An isoleucine on a strand of the target lay at the heart of this binding site, in a hydrophobic patch bordered by loops with polar groups free to form hydrogen bonds. The target was a C-type lysozyme inhibitor domain-containing protein from an unclassified Rhizobium, and the binder was a 63-residue minibinder.

Target sequence: MKCIATAISLTLSSLMALPALAENGTVPLQSKDKIERKRVSYDCGAAGRLAVVYVNADPNFLAIVPLPSQPQPTIFVSVLSGSGARYAAGKYVWWTKGPSANLYDTTAGDSAAPTLTCTEVK

Starting binder: SQRLDIDFPFPPDQEAAAREYLETHSRHLRENLAGRLESLRSEARRDPRSGRISVTFFLVLRN

This is the structural model for those sequences.
């Protein structure tokens, strides 16, 4: 049984897999600079749980967001926001305000409902 | 500059999906990071032992 040894590899460097762990594959491997990484879990209702990794590498801020129908997370890039934090990836905007986070499709019109409505899970 | 490596795993039987993701996401990164990106290198590498595929983006970002 090699379950013990492989769990480590999956959590720290290359990642994977499964079980388990949303924390695999998306973790930046190193930084000498002021780079912070924070993993936040969201409850998105019928869409289930979403694990987002925020990379704070001032002045560069990223959000690594799993999107439906995508084989791996999408890297969103921070944009100007008057309220909360907005991250863009193509037509999508991931917008966070405190524990709330929503995914918007900017091609759906200004008053369209969010594609995902999520709340941070402790 | 800031160096950032981001790695995404794919199952052994998803090579085409991994290569499509690499191409599409590389284009996305260049477009969205624009002048903040000093360099981008990306690769898909198959682990010869497990057959699993890693798509890695090596980013160098301006301070």
């Amino acid at each position: 049984m090699k379950c013990i040894a492989t769990a480590i590899s999956l959590t720290l460097s290359s990642l994977m897999a499964l079980p388990a762990l949303a924390e695999n594959g998306t973790v930046p491997l190193q930084s000498k600079d002021k780079i912070e990484r924070k993993r936040v879990s969201y409850d998105c209702g019928a869409a289930g749980r979403l694990a987002v990794v925020y990379v704070n590498a001032d002045p560069n801020f990223l959000a690594i967001v799993p999107l439906p129908s995508q084989p791996q997370p999408t890297i969103f890039v921070s944009v100007l926001s008057g309220s909360g934090a907005r991250y863009a990836a193509g037509k999508y905007v991931w917008w966070t305000k405190g524990p709330s986070a929503n995914l918007y499709d900017t091609t759906a019109g200004d008053s369209a409902a969010p594609t995902l409505t999520c709340t941070e899970v402790k | 500059s800031q160096r950032l490596d981001i790695d995404f795993p794919f199952p052994p039987d998803q090579e085409a999906a991994a290569r499509e993701y690499l191409e599409t996401h590389s284009r996305h990164l260049r477009e969205n990071l624009a002048g903040r990106l000093e360099s981008l290198r990306s690769e898909a590498r198959r682990d010869p032992r497990s057959g699993r595929i890693s798509v890695t983006f090596f980013l160098v970002l301006r301070n």

All structures and outcomes were computed rather than measured, with each ranking reflecting how favorable a variant's predicted interface looked.

That isoleucine, target Ile75, met both the binder's first strand and its helix. Each design was built on the running best and compared with it, and its changes were carried forward only if it ranked better.

The first design made Gln2Glu + Leu4Phe in the binder's first strand. Gln2 had rested against target Asp33 and Ala57 and hydrogen-bonded to Asn60 and the backbone of Ala57 and Asp58, while Leu4 touched target Val55. The design ranked far worse. It had no reliable predicted placement; a negative charge near two aspartates or an oversized ring could have been responsible.

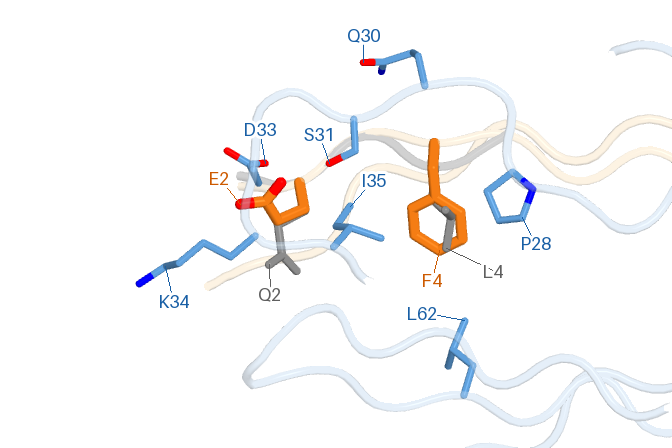
Gln2Glu + Leu4Phe, with old side chains gray, new ones orange and target residues, including Asp33, Ile35 and Leu62, blue. Each close-up shows one of several predicted models, with close polar atoms joined by dashes; a bond that most other predictions lack is treated as absent in the text.

Leu4Val + Phe8Tyr shortened the leucine on target Val55 and added a hydroxyl to a ring lying among target Ile64, Gln72, Pro73 and Ile75. This ranked far worse, and the binder's position became uncertain. Burying a hydroxyl may have been costly, or valine may have fallen short of its partner.

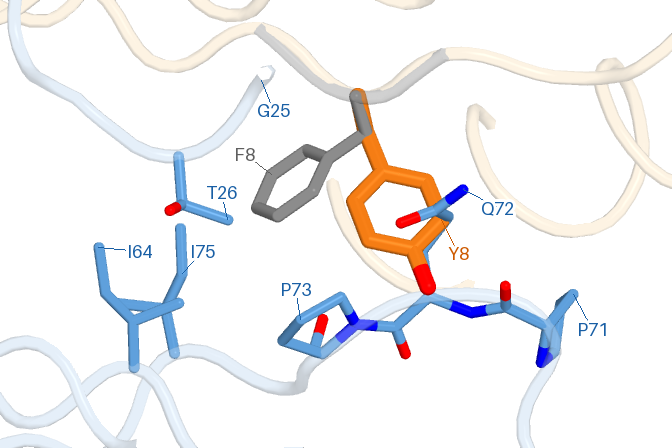
Phe8Tyr beside target Ile64, Gln72, Pro73 and Ile75.

Gln2His + Leu4Glu + Arg52Met replaced the glutamine bonded to target Asn60, the leucine on Val55 and a third-strand arginine with no steady partner. The combination ranked far worse, yielding no trustworthy complex. A carboxylate facing a hydrophobic patch was one plausible liability, and disruption of the glutamine's hydrogen bonds another.

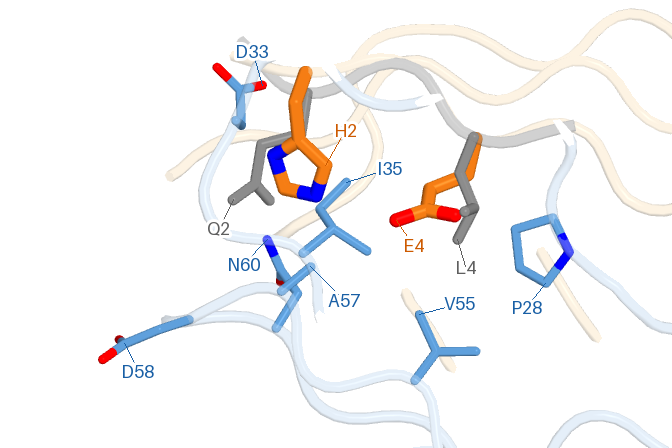
Gln2His + Leu4Glu near target Asp33, Val55, Ala57 and Asn60.

His28Gln altered a binder helix residue that had no consistent target contact. The ranking stayed about level. The binder shifted, Gln28 merely grazed target Thr74, and Leu4 left target Val55, so the change apparently offered no net gain.

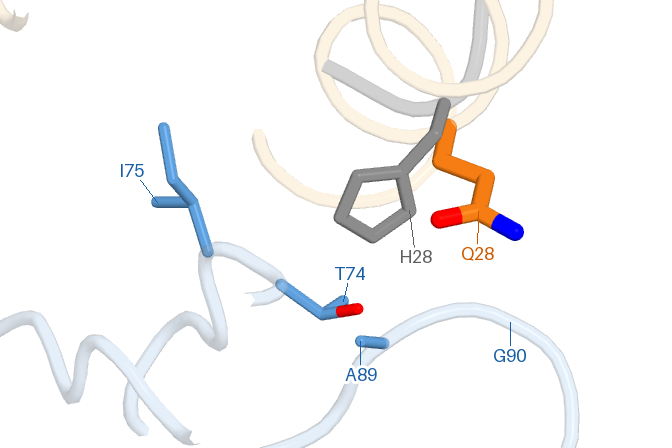
His28Gln near target Thr74, Ile75, Ala89 and Gly90.

Leu29Ala trimmed a helix residue that leaned on target Ile75. On its own, it ranked far worse. No dependable binding position emerged, suggesting that the leucine's bulk was needed at this stage to cover Ile75 or to support the helix.

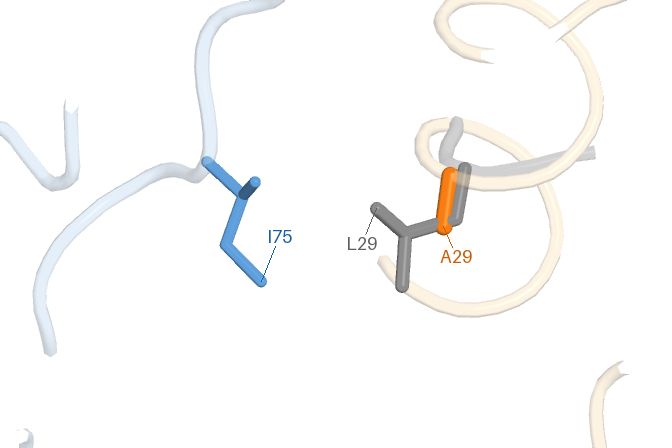
Leu29Ala beside target Ile75.

Next came Gln2Glu + Phe8Val + His25Leu. Gln2 had bonded around target Ala57, Phe8 had covered the Ile64 and Ile75 patch, and His25, in the helix, had touched target Thr74 and Ile75 and hydrogen-bonded to the latter's backbone. The result ranked far worse and could not be placed with confidence. With several contact points altered together, no single change could be blamed.

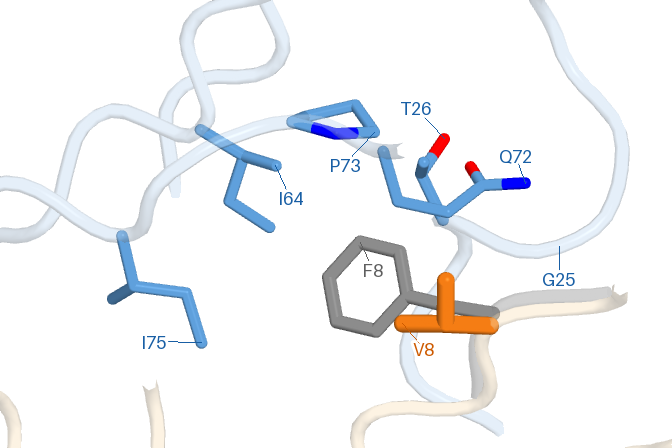
Phe8Val among target Ile64, Gln72, Pro73 and Ile75.

Asp5Glu + His25Leu + His28Gln again replaced the histidine on target Thr74 and Ile75, along with two binder residues lacking steady contacts. It too ranked far worse, with the arrangement of the complex unresolved. Since His28Gln alone had been neutral, leucine at position 25 was a reasonable suspect, though it was not isolated.

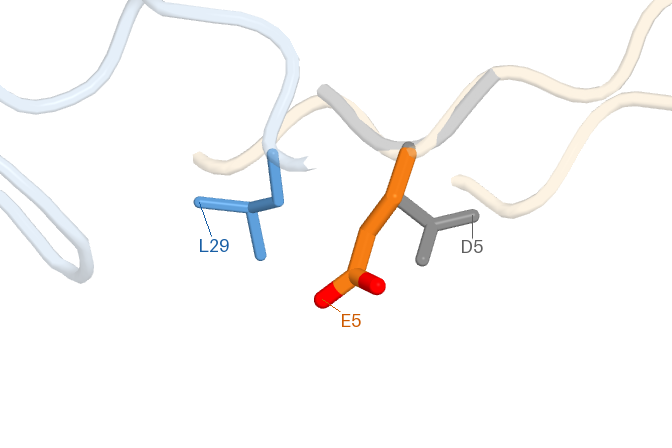
Asp5Glu near target Leu29.

Phe8Trp + Phe10Trp + Leu33Phe enlarged three hydrophobic residues: Phe8 on the target's central patch, Phe10 against its Pro71 and Gln72, and helix residue Leu33 on its Val77. This design ranked far worse. It found no convincing fit, perhaps because the surface could not accommodate so much added bulk.

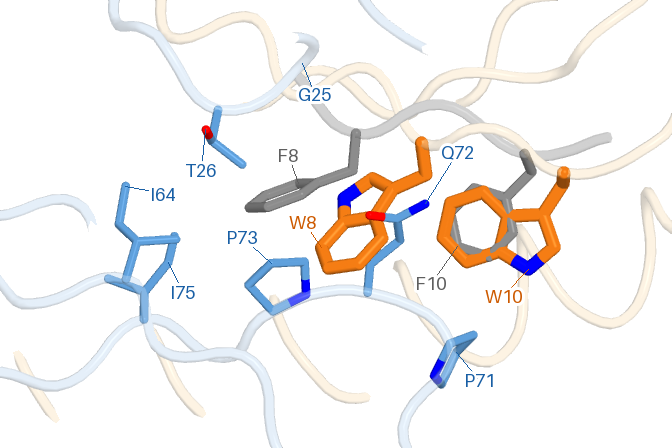
Phe8Trp + Phe10Trp near target Ile64, Pro71, Gln72 and Ile75.

Ile6Leu + Pro9Glu changed the first strand, where Ile6 had touched target Ile64 and Ile75 and the backbone of Pro9 had hydrogen-bonded to target Gln72. The pair ranked better and became the running best. Leu6 retained only Ile75, and Glu9 kept the backbone bond. The binder moved, bringing its Phe57 onto target Ile75 while Phe8 left Gln72 and Phe10 left Pro71. A different side-chain shape or the removal of proline may have let the strand settle, but the contacts did not clearly explain the gain.

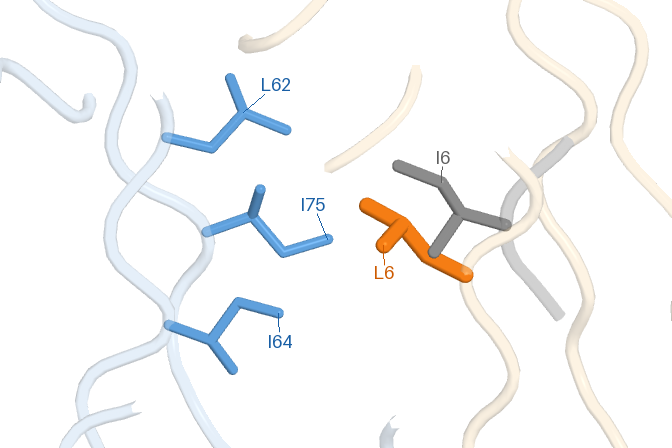
Ile6Leu beside target Leu62, Ile64 and Ile75.

Asp5Glu + His28Asn + Asn32His followed. Asp5 had brushed target Gly25 and Arg37; in the helix, His28 had brushed target Gly90 and Asn32 had rested on Val77. Ranking far better, this became the running best. His32 lay against target Val77, Ala88 and Ala89 and hydrogen-bonded to the backbone of Gly90. Asn28 lightly touched Ala89 and Gly90, Glu5 only grazed Arg37, and binder Leu29 slipped off Ile75 as the binder shifted. The histidine ring's broader contact seemed the likeliest contributor, although the changes came together.

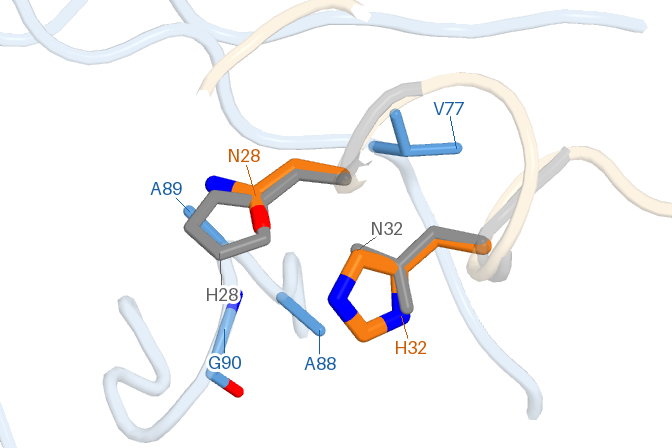
Asn32His + His28Asn with target Val77, Ala88, Ala89 and Gly90.

Phe8Ala + His25Leu removed the ring on target Ile64, Pro73 and Ile75 and replaced the histidine that still touched target Thr74 and Ile75, now without its hydrogen bond. The design ranked far worse, and its placement was unreliable. Alanine probably left the hydrophobic patch uncovered, though Leu25 may have shared the cost.

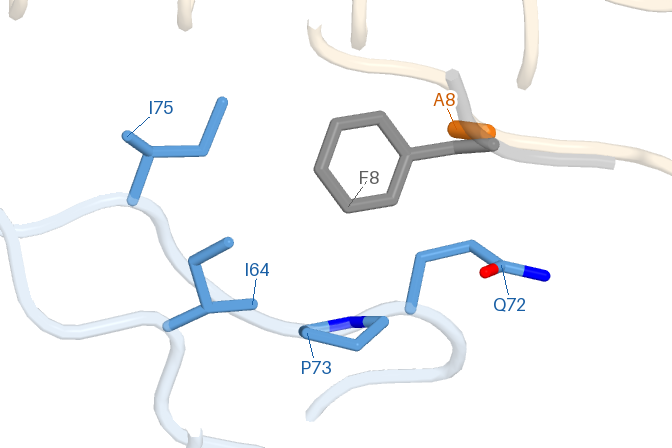
Phe8Ala with target Ile64, Gln72, Pro73 and Ile75.

His25Ser changed only that histidine on target Thr74 and Ile75. It ranked better and was carried forward. Ser25 scarcely reached Ile75, but the binder resettled so that Phe10 regained target Pro71 and Asn28 hydrogen-bonded to the backbone of target Gly90, while Leu4 lost target Leu62. A small polar residue may have given the helix room to sit more favorably.

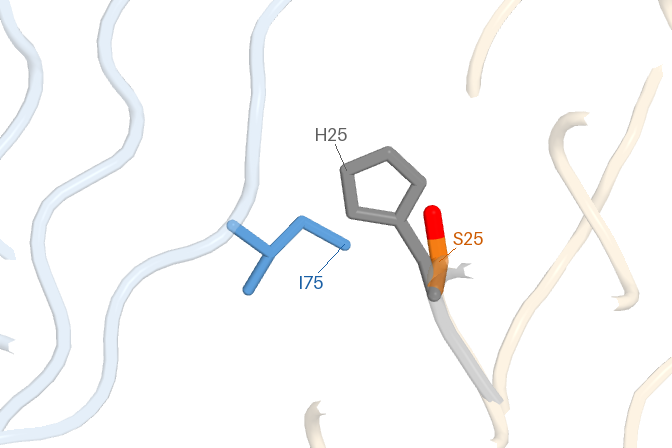
His25Ser beside target Ile75.

Tyr21Asp replaced a helix tyrosine that lay against target Gln72 and Pro73 and hydrogen-bonded to the proline's backbone. This single change ranked far worse. Asp21 made only glancing contact with Pro73, and binder Phe10 lost target Pro71 as the binder moved. Aspartate presumably lacked both the ring's surface and the reach of its hydroxyl.

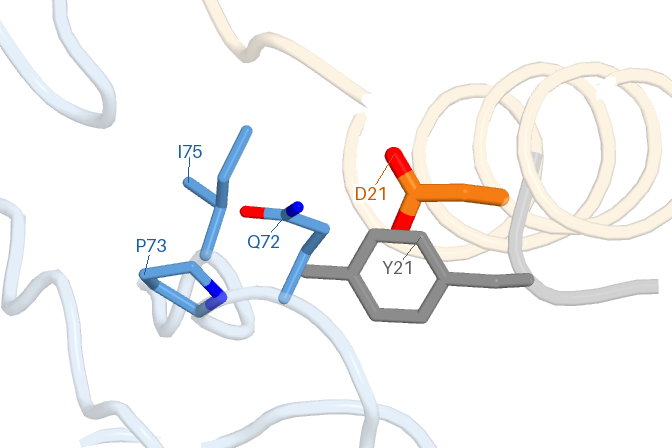
Tyr21Asp near target Gln72, Pro73 and Ile75.

Leu6Met + Phe8Trp revisited the leucine on target Ile75 and the ring on Ile64, Gln72, Pro73 and Ile75. Together they ranked worse. Trp8 kept the same partners and Met6 added target Leu62, so lost contacts were not the explanation. Crowding by tryptophan or the flexibility of methionine may have mattered.

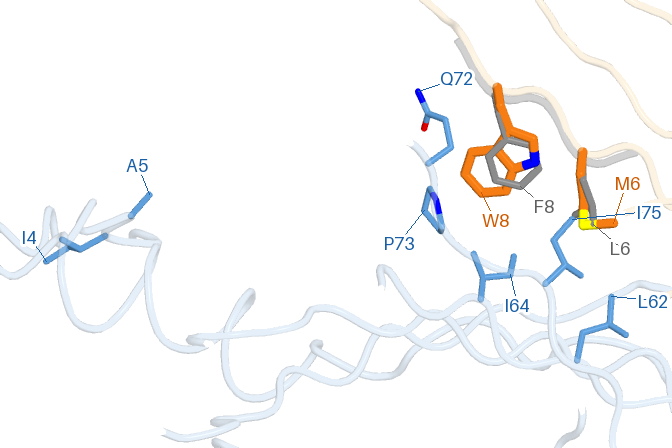
Leu6Met + Phe8Trp with target Leu62, Ile64, Pro73 and Ile75.

In Ser1Tyr + Arg3His + Glu9Met, the old serine and arginine had skimmed target Asp33 and Ile35 respectively, and Glu9 had bonded through its backbone to target Gln72. The ranking was essentially unchanged. Tyr1 and His3 added faint contact with target Gln30, and binder Asn63 met target Pro59. Met9 kept the bond to Gln72, as expected of an interaction made by the main chain.

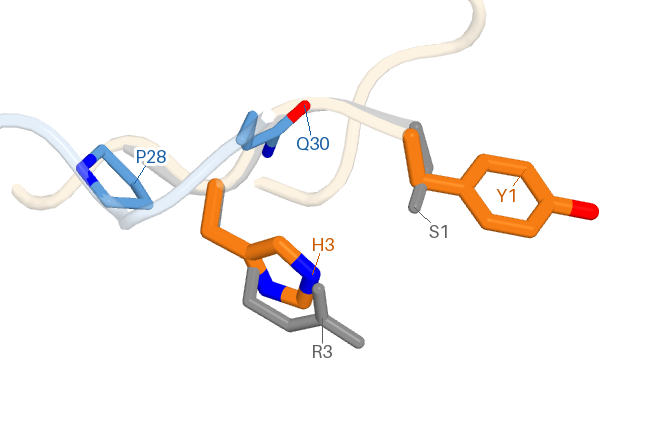
Ser1Tyr + Arg3His near target Pro28 and Gln30.

Leu6Ile + His32Asn restored two starting residues, replacing the leucine on target Ile75 and the histidine on Val77, Ala88, Ala89 and Gly90. The reversion ranked worse. Ile6 touched target Val27 and Ile75. Asn32 kept the Gly90 bond but missed Ala89, and in the shifted complex binder Asn28 lost its own Gly90 bond. This fitted a role for the histidine ring without separating it from position 6.

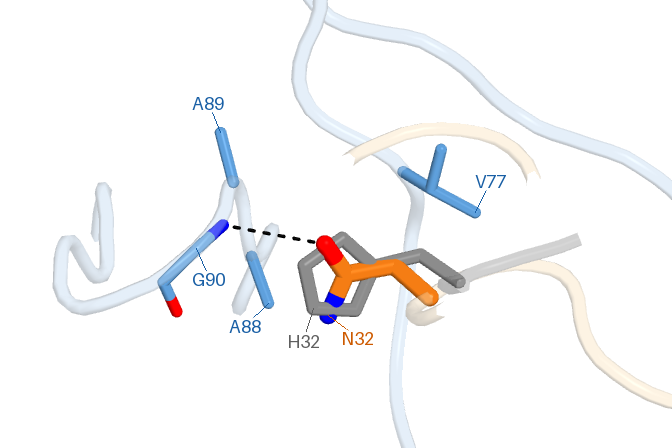
His32Asn with target Val77, Ala88, Ala89 and Gly90.

Phe8Val + Glu9Gln + Arg36Glu altered the ring on the central patch, the residue bonded to target Gln72 and a loop arginine hydrogen-bonded to the backbone of target Ser78. It ranked far worse. Val8 lost Ile64 and Ile75, Gln9 kept its bond, and Glu36 moved to target Asn60. Binder Asn28 gained a bond to Ile75 and Leu33 reached Asn60, but Gln2 lost its hold on Asp33, Ala57 and Asp58. The smaller side chain, the charge reversal or both probably displaced the binder.

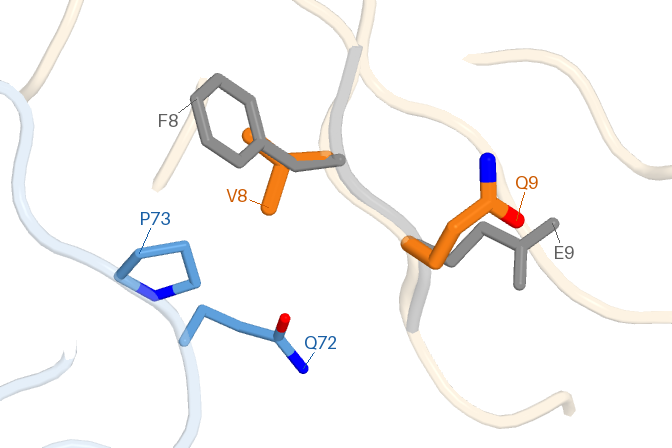
Phe8Val + Glu9Gln near target Gln72 and Pro73.

Leu33Ala shortened the helix residue on target Val77. It ranked about the same and was not kept. Ala33 hardly reached the valine, which binder His32 may already have covered adequately.

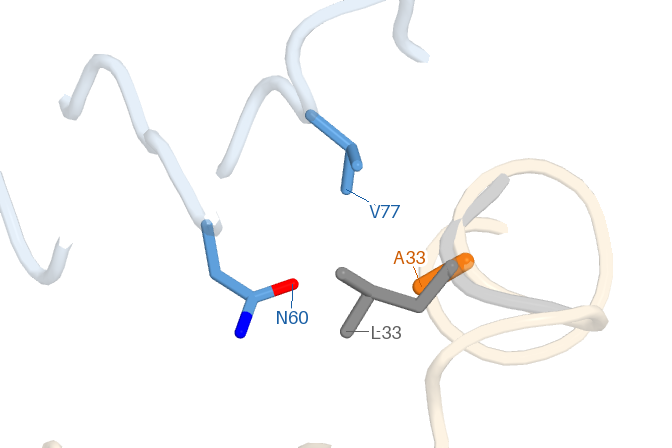
Leu33Ala near target Asn60 and Val77.

The best design overall carried Asp5Glu + Ile6Leu + Pro9Glu + His25Ser + His28Asn + Asn32His. It ranked far better than the start and had a confidently predicted interface.

Final binder: SQRLELDFEFPPDQEAAAREYLETSSRNLREHLAGRLESLRSEARRDPRSGRISVTFFLVLRN

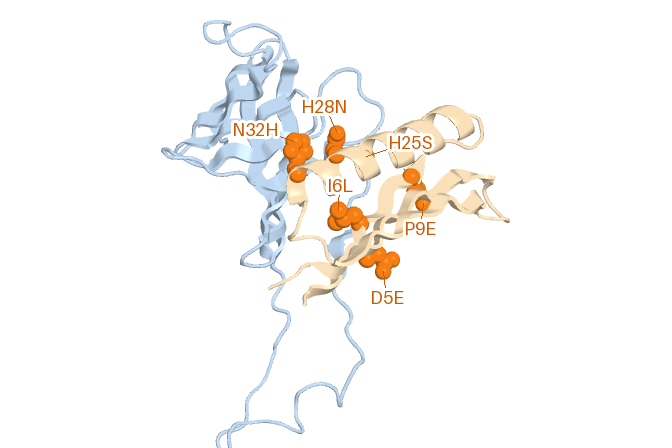
The final complex, with the target pale blue, the binder pale orange and side chains that differ from the start as orange spheres.

The predictions favored a binder that covered target Ile75 with hydrophobic side chains, here Leu6, Phe8 and Phe57, and set the aromatic rings of Phe10 and Tyr21 against the target loop from Pro71 to Pro73. Around this core they favored polar groups able to reach the target's backbone: Gln2 at Ala57 and Asp58, the Tyr21 hydroxyl at Pro73, Asn28 and His32 at Gly90, and Arg36 at Ser78. Leucines at binder positions 4 and 61 covered target Val55 and Asn60, and position 25 did best with a small serine. Binder positions 1, 3, 9 and 33 tolerated change.

The clearest things to avoid, each shown by a single change, were aspartate in place of Tyr21 and, at least in the starting binder, alanine in place of Leu29. Every design that replaced Gln2, Leu4 or Phe8, or put leucine at position 25, also ranked worse, although always with other changes present. On that evidence, the predictions favored keeping acids away from positions 2 and 4 and leaving phenylalanine, rather than anything larger, smaller or more polar, at position 8.